Client: The target is an HTH gntR-type domain-containing protein from Desulfobacterales, possibly just one domain of it: MELSLPKTLSDQISEYIVDKIVRMELEPGERILEQRIADELGVSRAPVREALRNVARTGLVEMVPRCGAHVRRITQKSIEGLCDVFILLFGHVVRR

The starting antibody Fv, with heavy chain (HC) and light chain (LC) each numbered sequentially, is: VH: QVQLVQSGAEVKKPGASVKVSCKASGYTSTVNRDHWVRQAPGQGLEWMGYINTYSGKTEYNQKFKDRVTMTRDTSTSTVYMELSSLRSEDTAVYYCARNDLLRPKEDYWGQGTLVTVSS VL: DVVMTQSPLSLPVTLGQPASISCRSSQSLQYKKRVNYLHWFQQRPGQSPRRLIYKAPYRDSGVPDRFSGSGSGTDFTLKISRVEAEDVGVYYCSQDYQPPYTFGGGTKVEIK

The two are predicted to dock like this:
Amino acid sequence: MELSLPKTLSDQISEYIVDKIVRMELEPGERILEQRIADELGVSRAPVREALRNVARTGLVEMVPRCGAHVRRITQKSIEGLCDVFILLFGHVVRR
Amino acid sequence: QVQLVQSGAEVKKPGASVKVSCKASGYTSTVNRDHWVRQAPGQGLEWMGYINTYSGKTEYNQKFKDRVTMTRDTSTSTVYMELSSLRSEDTAVYYCARNDLLRPKEDYWGQGTLVTVSS
Amino acid sequence: DVVMTQSPLSLPVTLGQPASISCRSSQSLQYKKRVNYLHWFQQRPGQSPRRLIYKAPYRDSGVPDRFSGSGSGTDFTLKISRVEAEDVGVYYCSQDYQPPYTFGGGTKVEIK
């Protein structure tokens, strides 16, 4: 039996955004538009904004005053080591 | 395992309505697009529309104009597609298909529901 | 409406050999030069469709790596590197770039 708290919506959106960055659907330096993500998912902007703050704490996104969230340029350049470790950390803990 | 289980086959007369259910079981996120796709006998696939299970927002194929309605019941993890003013060309297998919007690698299909419209 | 044209309509293949299916859309499915809203589905005889590939090159969970997608804009290809018996069925491309979402006419893959 697995006993765990459900992931919040913002946690799930964080994982979604990280996946887009890893797949280069969001490129280094690209502005991440909160409203576009909210529209894609059919959710409000608030959990998207919280998710972006969470992703920023990982170093994959930077919050730029008045310019919003951007994919940090070093993500592409610090490539295989970070992506491999990040994928392993996010992909290895899933039960059935 | 995530499974989509649809209601059973139906036989209808022209002019009637049909309402097909699609119940999700197993773990899944709450943010999905649940599509309805039909397949006439021996033919290809035709998209009818989707409903977002989180917001309830719908997008319908204009071909079905005011004949199609999609709804969801979040408490039972069930979505519904109702098609009214049935015609013989509406005879088809109707599929529900779930795109997990937060997990793009996850796509699930129901077993299909045969709807036969005959006089 | 975006028209999706597949070729060939019928594709007899020898086990262990490659297969290639073409899909052409009547307008570009590419968003901002990097995302293509083109997907590939497999329908085995008597079964529901199953998505294999999404957004042009990405494989769905549990899809064998012998399946690959490529292309952009209006021209897309699904390849099976070595056809196996369970690959028999009808393959469809689809677009969700704009409503109404549309499918290609299908390609029937069968063992000769």

Consultant: All structures and outcomes here are computed, not measured, so real binding may differ.

Client: HC Asn52, in CDR-H2, hydrogen-bonds to the backbone of target Leu41. Explain whether mutating asparagine 52 to tyrosine gains or loses predicted affinity.

Consultant: Neither; predicted affinity is conserved. Tyrosine bonds to the backbone of target Asp39 instead and rests against Leu41 and Gly42, apparently an even trade. The starting design remains the incumbent.

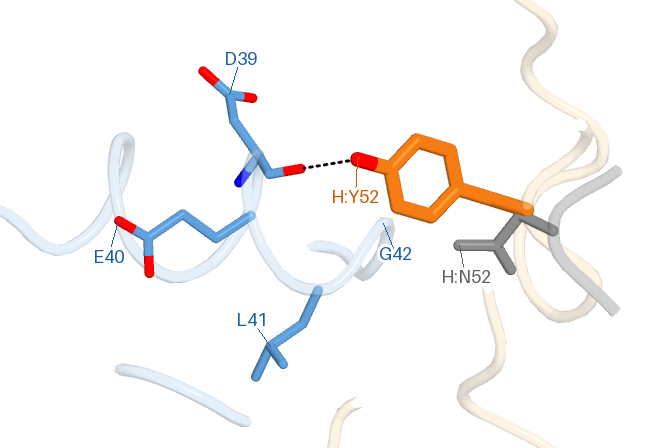
HC asparagine 52 to tyrosine near target Asp39, Glu40, Leu41 and Gly42, with the old side chain gray, the new one orange and the target blue. Each close-up shows one of several predicted models, with close polar atoms joined by dashes; a bond that most other predictions lack is treated as absent in the text.

Client: The next variant changes that same HC asparagine 52 to histidine, and HC aspartate 107 to phenylalanine, at a CDR-H3 site without lasting target contact. True or false: predicted binding weakens.

Consultant: False, it is predicted to strengthen, and both mutations stay. His52 gives up the backbone bond but lies against target Gly42, while HC Arg33 gains a bond to the backbone of target Glu40. Phe107 makes no regular contact. A compact ring may suit this loop, but neither mutation can take sole credit.

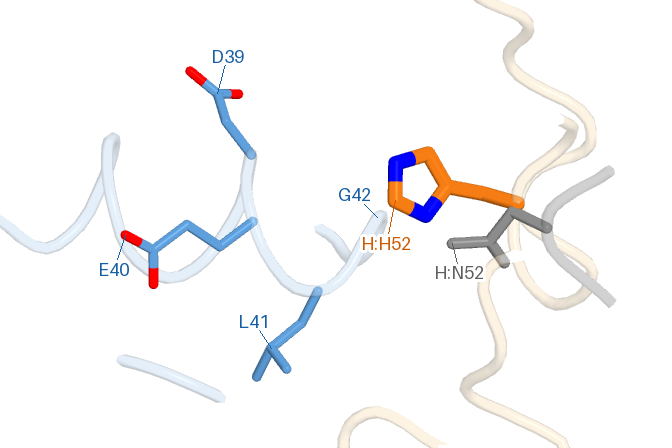
HC asparagine 52 to histidine, with target Asp39, Glu40, Leu41 and Gly42.

Client: In CDR-L1, LC Tyr31 leans on and hydrogen-bonds to target Arg36, and LC Arg34 touches target Met24. Would tyrosine 31 to glutamate with arginine 34 to asparagine be a step backward?

Consultant: No, a predicted step forward, giving a new incumbent. Glu31 forms a salt bridge with Arg36, and Asn34 adds a backbone hydrogen bond to its Met24 contact. LC Lys32 also gains a bond to the backbone of target Glu25. A short polar residue at 34 may seat the loop better, though the two effects aren't separated.

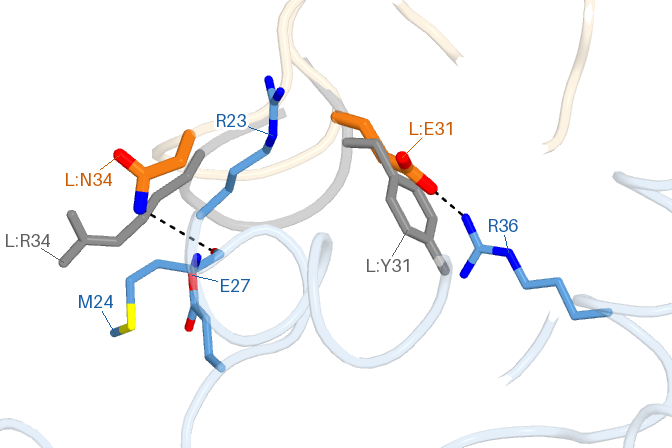
LC tyrosine 31 to glutamate and arginine 34 to asparagine, with target Arg23, Met24, Glu27 and Arg36.

Client: Besides that bond, LC Lys32 pairs with target Glu30, and framework LC Tyr54 hydrogen-bonds to target Arg23. I'd welcome your opinion on whether lysine 32 to serine with tyrosine 54 to lysine pushes affinity up or down.

Consultant: Down, in the prediction, so both are dropped. Ser32 only grazes target Glu25 and Glu27, while Lys54 and HC Lys105 sit near the positive Arg23. HC Leu102 loses target Ile13 and LC Tyr58 loses Arg23, although HC Ser55 gains a backbone bond to target Gly42. The lost salt bridge and the charge repulsion could both contribute.

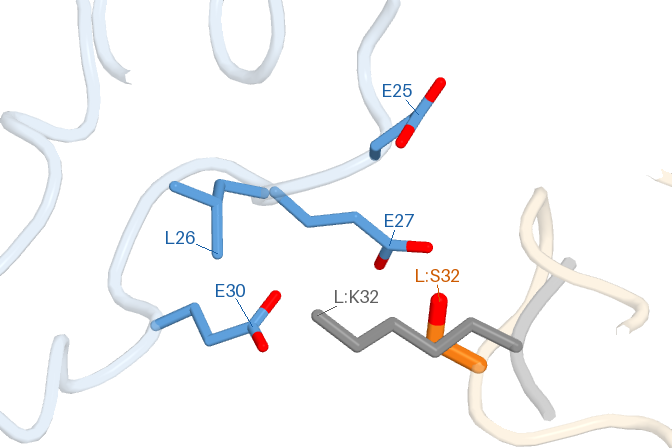
LC lysine 32 to serine, with target Glu25, Leu26, Glu27 and Glu30.

Client: In the incumbent, HC Ser55 of CDR-H2 just brushes target Gly42. Explain whether serine 55 to asparagine gains or loses affinity.

Consultant: It gains predicted affinity and becomes the incumbent. The longer amide bonds to the Gly42 backbone, and HC His52 now bonds to that of target Leu41, which probably secures this loop. HC Pro104 replaces HC Leu102 against target Tyr16, and HC Arg33 loses its bond to target Glu40.

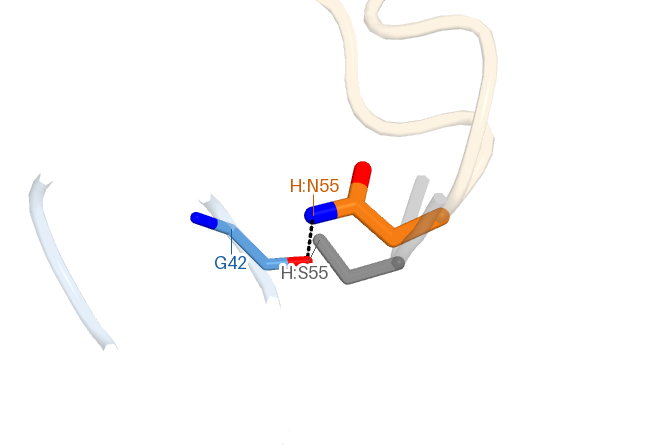
HC serine 55 to asparagine, with target Gly42.

Client: LC Gln30 and Asn36, in CDR-L1, have no consistent target contact. True or false: glutamine 30 to arginine with asparagine 36 to glutamine weakens predicted binding.

Consultant: False; predicted binding barely shifts, and the incumbent stands. Neither new residue engages the target. LC Glu31 loses its salt bridge to target Arg36, suggesting that this pairing is dispensable.

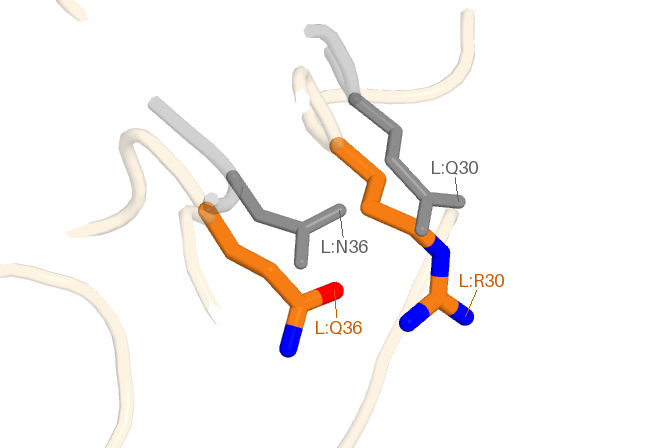
LC glutamine 30 to arginine and asparagine 36 to glutamine, with no target residue close enough to draw.

Client: HC Arg33, in CDR-H1, now has no stable hold on the target. Would arginine 33 to lysine be a step backward?

Consultant: No, the prediction is more like standing still, so arginine stays. Lysine preserves the charge and likewise finds no partner.

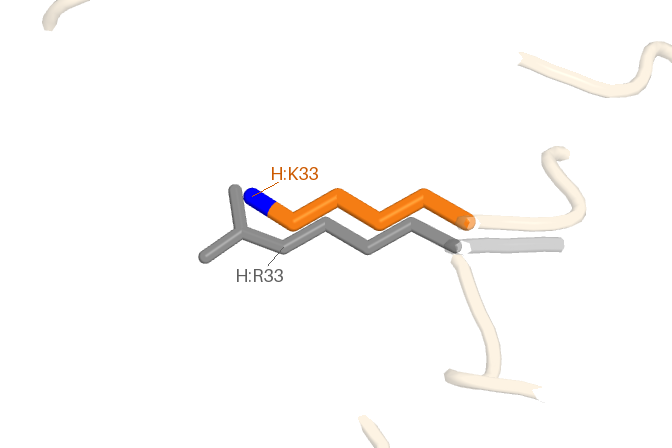
HC arginine 33 to lysine, with no target residue close enough to draw.

Client: LC Asn34 bonds to the backbone of target Met24. Does asparagine 34 to threonine push affinity up or down, in your opinion?

Consultant: Down, by prediction, so asparagine stays. Threonine keeps the bond and nestles against Met24, so local contacts don't explain the loss. Elsewhere, HC Tyr54 loses target Leu9 and HC Pro104 loses target Tyr16. Perhaps the branched side chain shifts how the antibody sits.

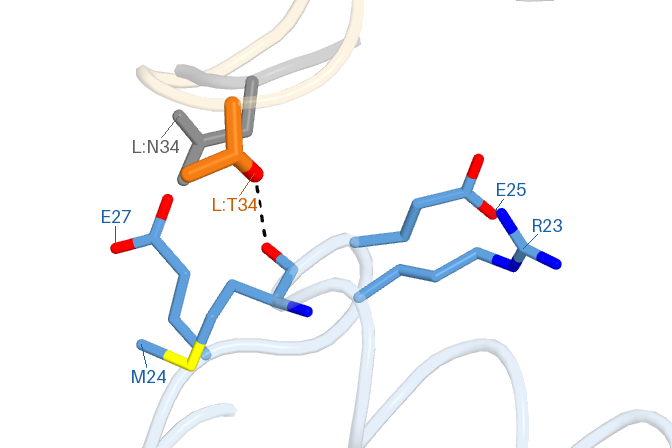
LC asparagine 34 to threonine, with target Arg23, Met24, Glu25 and Glu27.

Client: HC Ser29, in CDR-H1, skims target Gln12. Explain whether serine 29 to threonine gains or loses affinity.

Consultant: Neither; computed affinity holds, as does the incumbent. Threonine also only skims Gln12, so its extra methyl seems to add little.

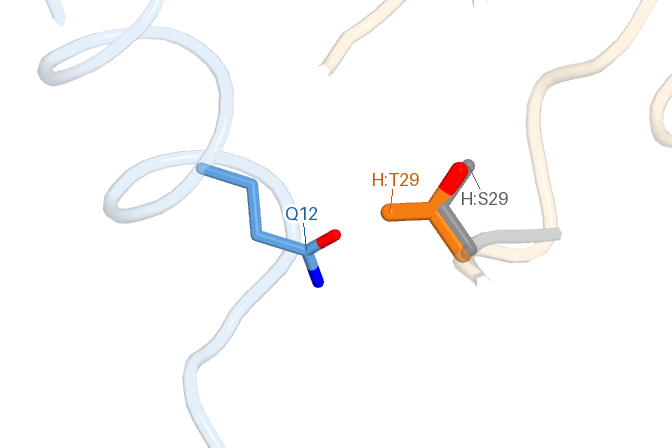
HC serine 29 to threonine, with target Gln12.

Client: Take LC asparagine 36 to glutamine alone, again from a residue without dependable contact. True or false: predicted binding weakens.

Consultant: False; it is expected to stay about level, and the mutation isn't kept. The longer amide still doesn't engage the target.

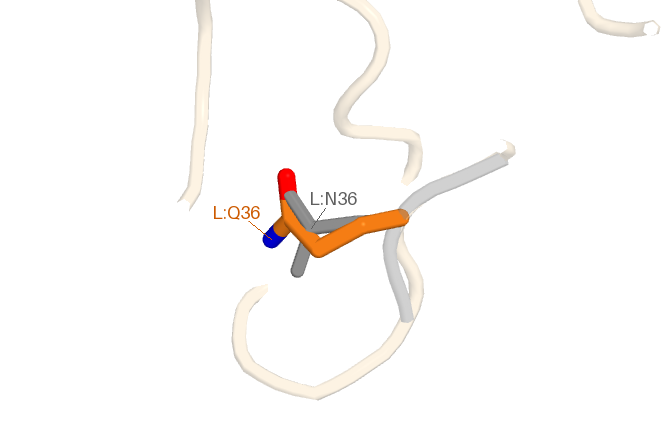
LC asparagine 36 to glutamine, with no target residue close enough to draw.

Client: HC Thr30, in CDR-H1, makes no sustained target contact. Would threonine 30 to aspartate be a step backward?

Consultant: No, modelled binding stays roughly where it is, and threonine remains. The added negative charge apparently has nothing to pair with.

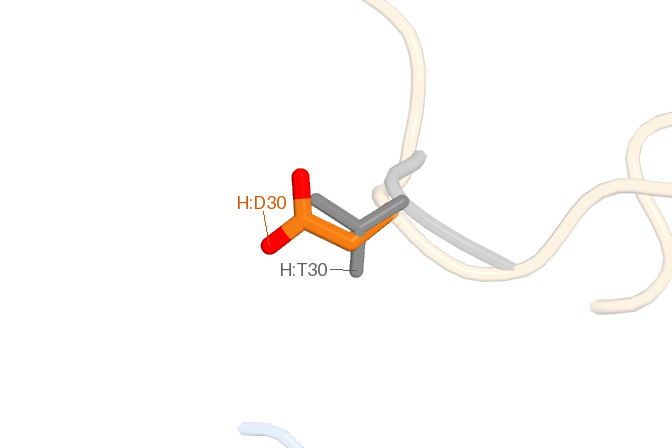
HC threonine 30 to aspartate, with no target residue close enough to draw.

Client: LC Lys33, in CDR-L1, grazes target Glu27, while HC Arg33 lacks a partner. What is your view of LC lysine 33 to proline with HC arginine 33 to lysine: up or down?

Consultant: Neither direction, the prediction suggests, so neither is adopted. Proline grazes Glu27 too, and the HC lysine stays unpaired. This LC position seems to tolerate a rigid, uncharged residue.

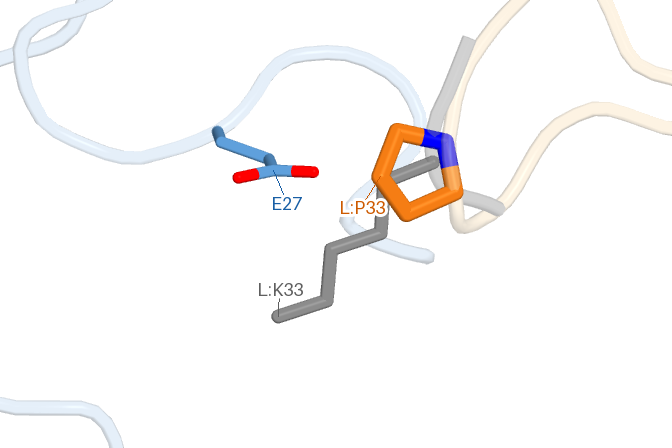
LC lysine 33 to proline, with target Glu27.

Client: HC Ser29 brushes target Gln12, and LC Asn34 bonds to target Met24. Explain whether serine 29 to asparagine with asparagine 34 to isoleucine gains or loses affinity.

Consultant: It loses predicted affinity and is set aside. Asn29 stays marginal. Ile34 touches Met24, but its side chain cannot hydrogen-bond, and HC Pro104 loses target Tyr16. I suspect position 34, since threonine is also branched and also fares worse, but this pair doesn't isolate it.

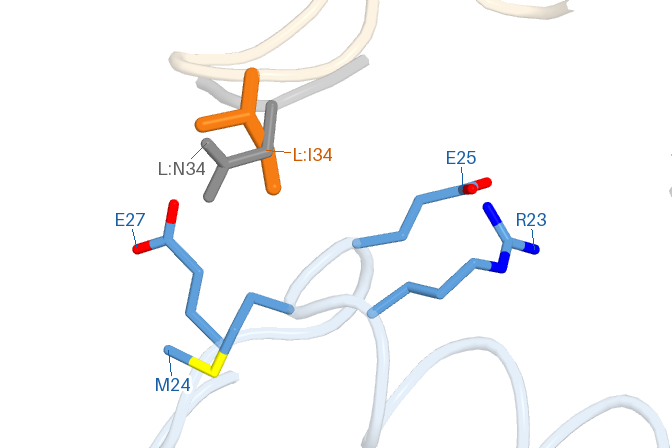
LC asparagine 34 to isoleucine, with target Arg23, Met24, Glu25 and Glu27.

Client: HC Pro104, in CDR-H3, rests on target Tyr16. LC Glu31 pairs with target Arg36 but lies near the negative Glu40. True or false: proline 104 to glycine with glutamate 31 to lysine weakens predicted binding.

Consultant: False; the prediction hardly moves, and the incumbent stays. Neither new residue holds a contact. Relief from Glu40 repulsion may offset the losses, or both contacts may simply be minor.

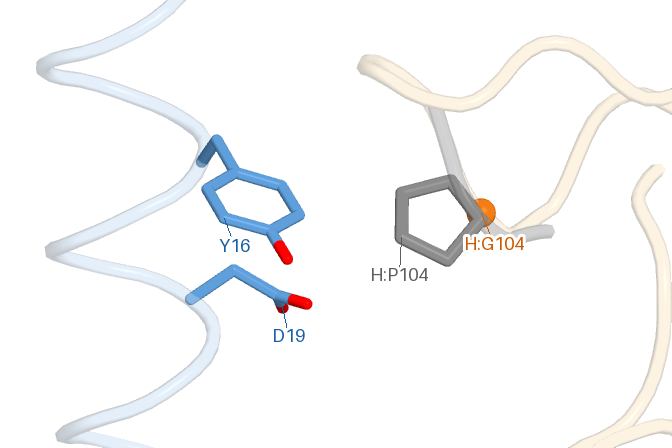
HC proline 104 to glycine, with target Tyr16 and Asp19.

Client: HC Tyr54, in CDR-H2, lies against target Leu9 and Val43, and HC Ser29 skims target Gln12. Would tyrosine 54 to valine with serine 29 to glutamine be a step backward?

Consultant: Yes, predicted binding worsens, so neither is kept. Gln29 gains a hydrogen bond to Gln12, but Val54 merely brushes target Gly42, and HC Val31 loses target Leu41. Valine is probably too small to cover the hydrophobic patch, though the mutations come together.

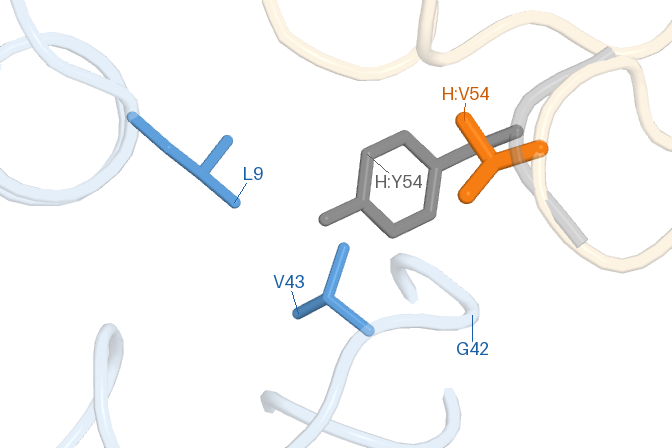
HC tyrosine 54 to valine, with target Leu9, Gly42 and Val43.

Client: Which design comes out best?

Consultant: The one with HC His52, Asn55 and Phe107 plus LC Glu31 and Asn34. It is predicted to bind far better than the start, with a confidently modelled interface: VH: QVQLVQSGAEVKKPGASVKVSCKASGYTSTVNRDHWVRQAPGQGLEWMGYIHTYNGKTEYNQKFKDRVTMTRDTSTSTVYMELSSLRSEDTAVYYCARNDLLRPKEFYWGQGTLVTVSS VL: DVVMTQSPLSLPVTLGQPASISCRSSQSLQEKKNVNYLHWFQQRPGQSPRRLIYKAPYRDSGVPDRFSGSGSGTDFTLKISRVEAEDVGVYYCSQDYQPPYTFGGGTKVEIK

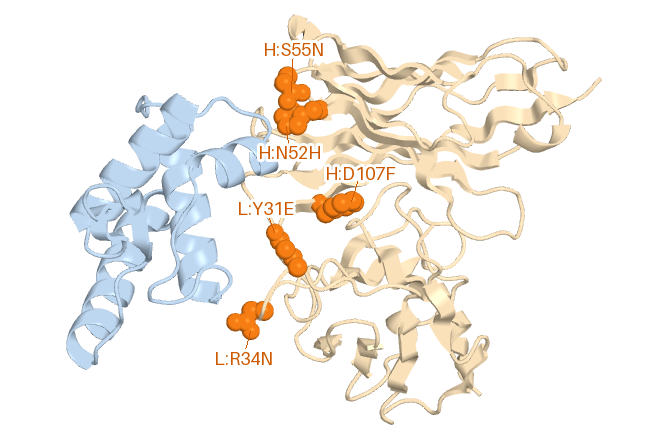
The final complex, with the target pale blue, the binder pale orange and side chains that differ from the start as orange spheres.

Client: What does this target want from a binder?

Consultant: The predictions favor hydrophobic cover of target Leu9, Ile13, Leu41 and Val43, supplied by HC Val31, Leu101, Leu102 and the large ring of Tyr54. Beside that patch, they favor hydrogen-bonding side chains, HC His52 and Asn55, against the backbone of target Leu41 and Gly42.

On the LC, they favor a short amide at 34 for the target Met24 backbone, and lysines at 32 and 55 for target Glu30 and Glu25 respectively. LC Tyr58 lies against target Arg23. The contacts of LC Glu31 and HC Pro104 look less essential, and the mutations tried at HC 30 and 33 and LC 30, 33 and 36 change little.

The predictions argue against threonine at LC 34. Less certainly, because these come from paired mutations, they disfavor isoleucine there, shrinking HC Tyr54, removing LC Lys32 and adding positive charge beside target Arg23.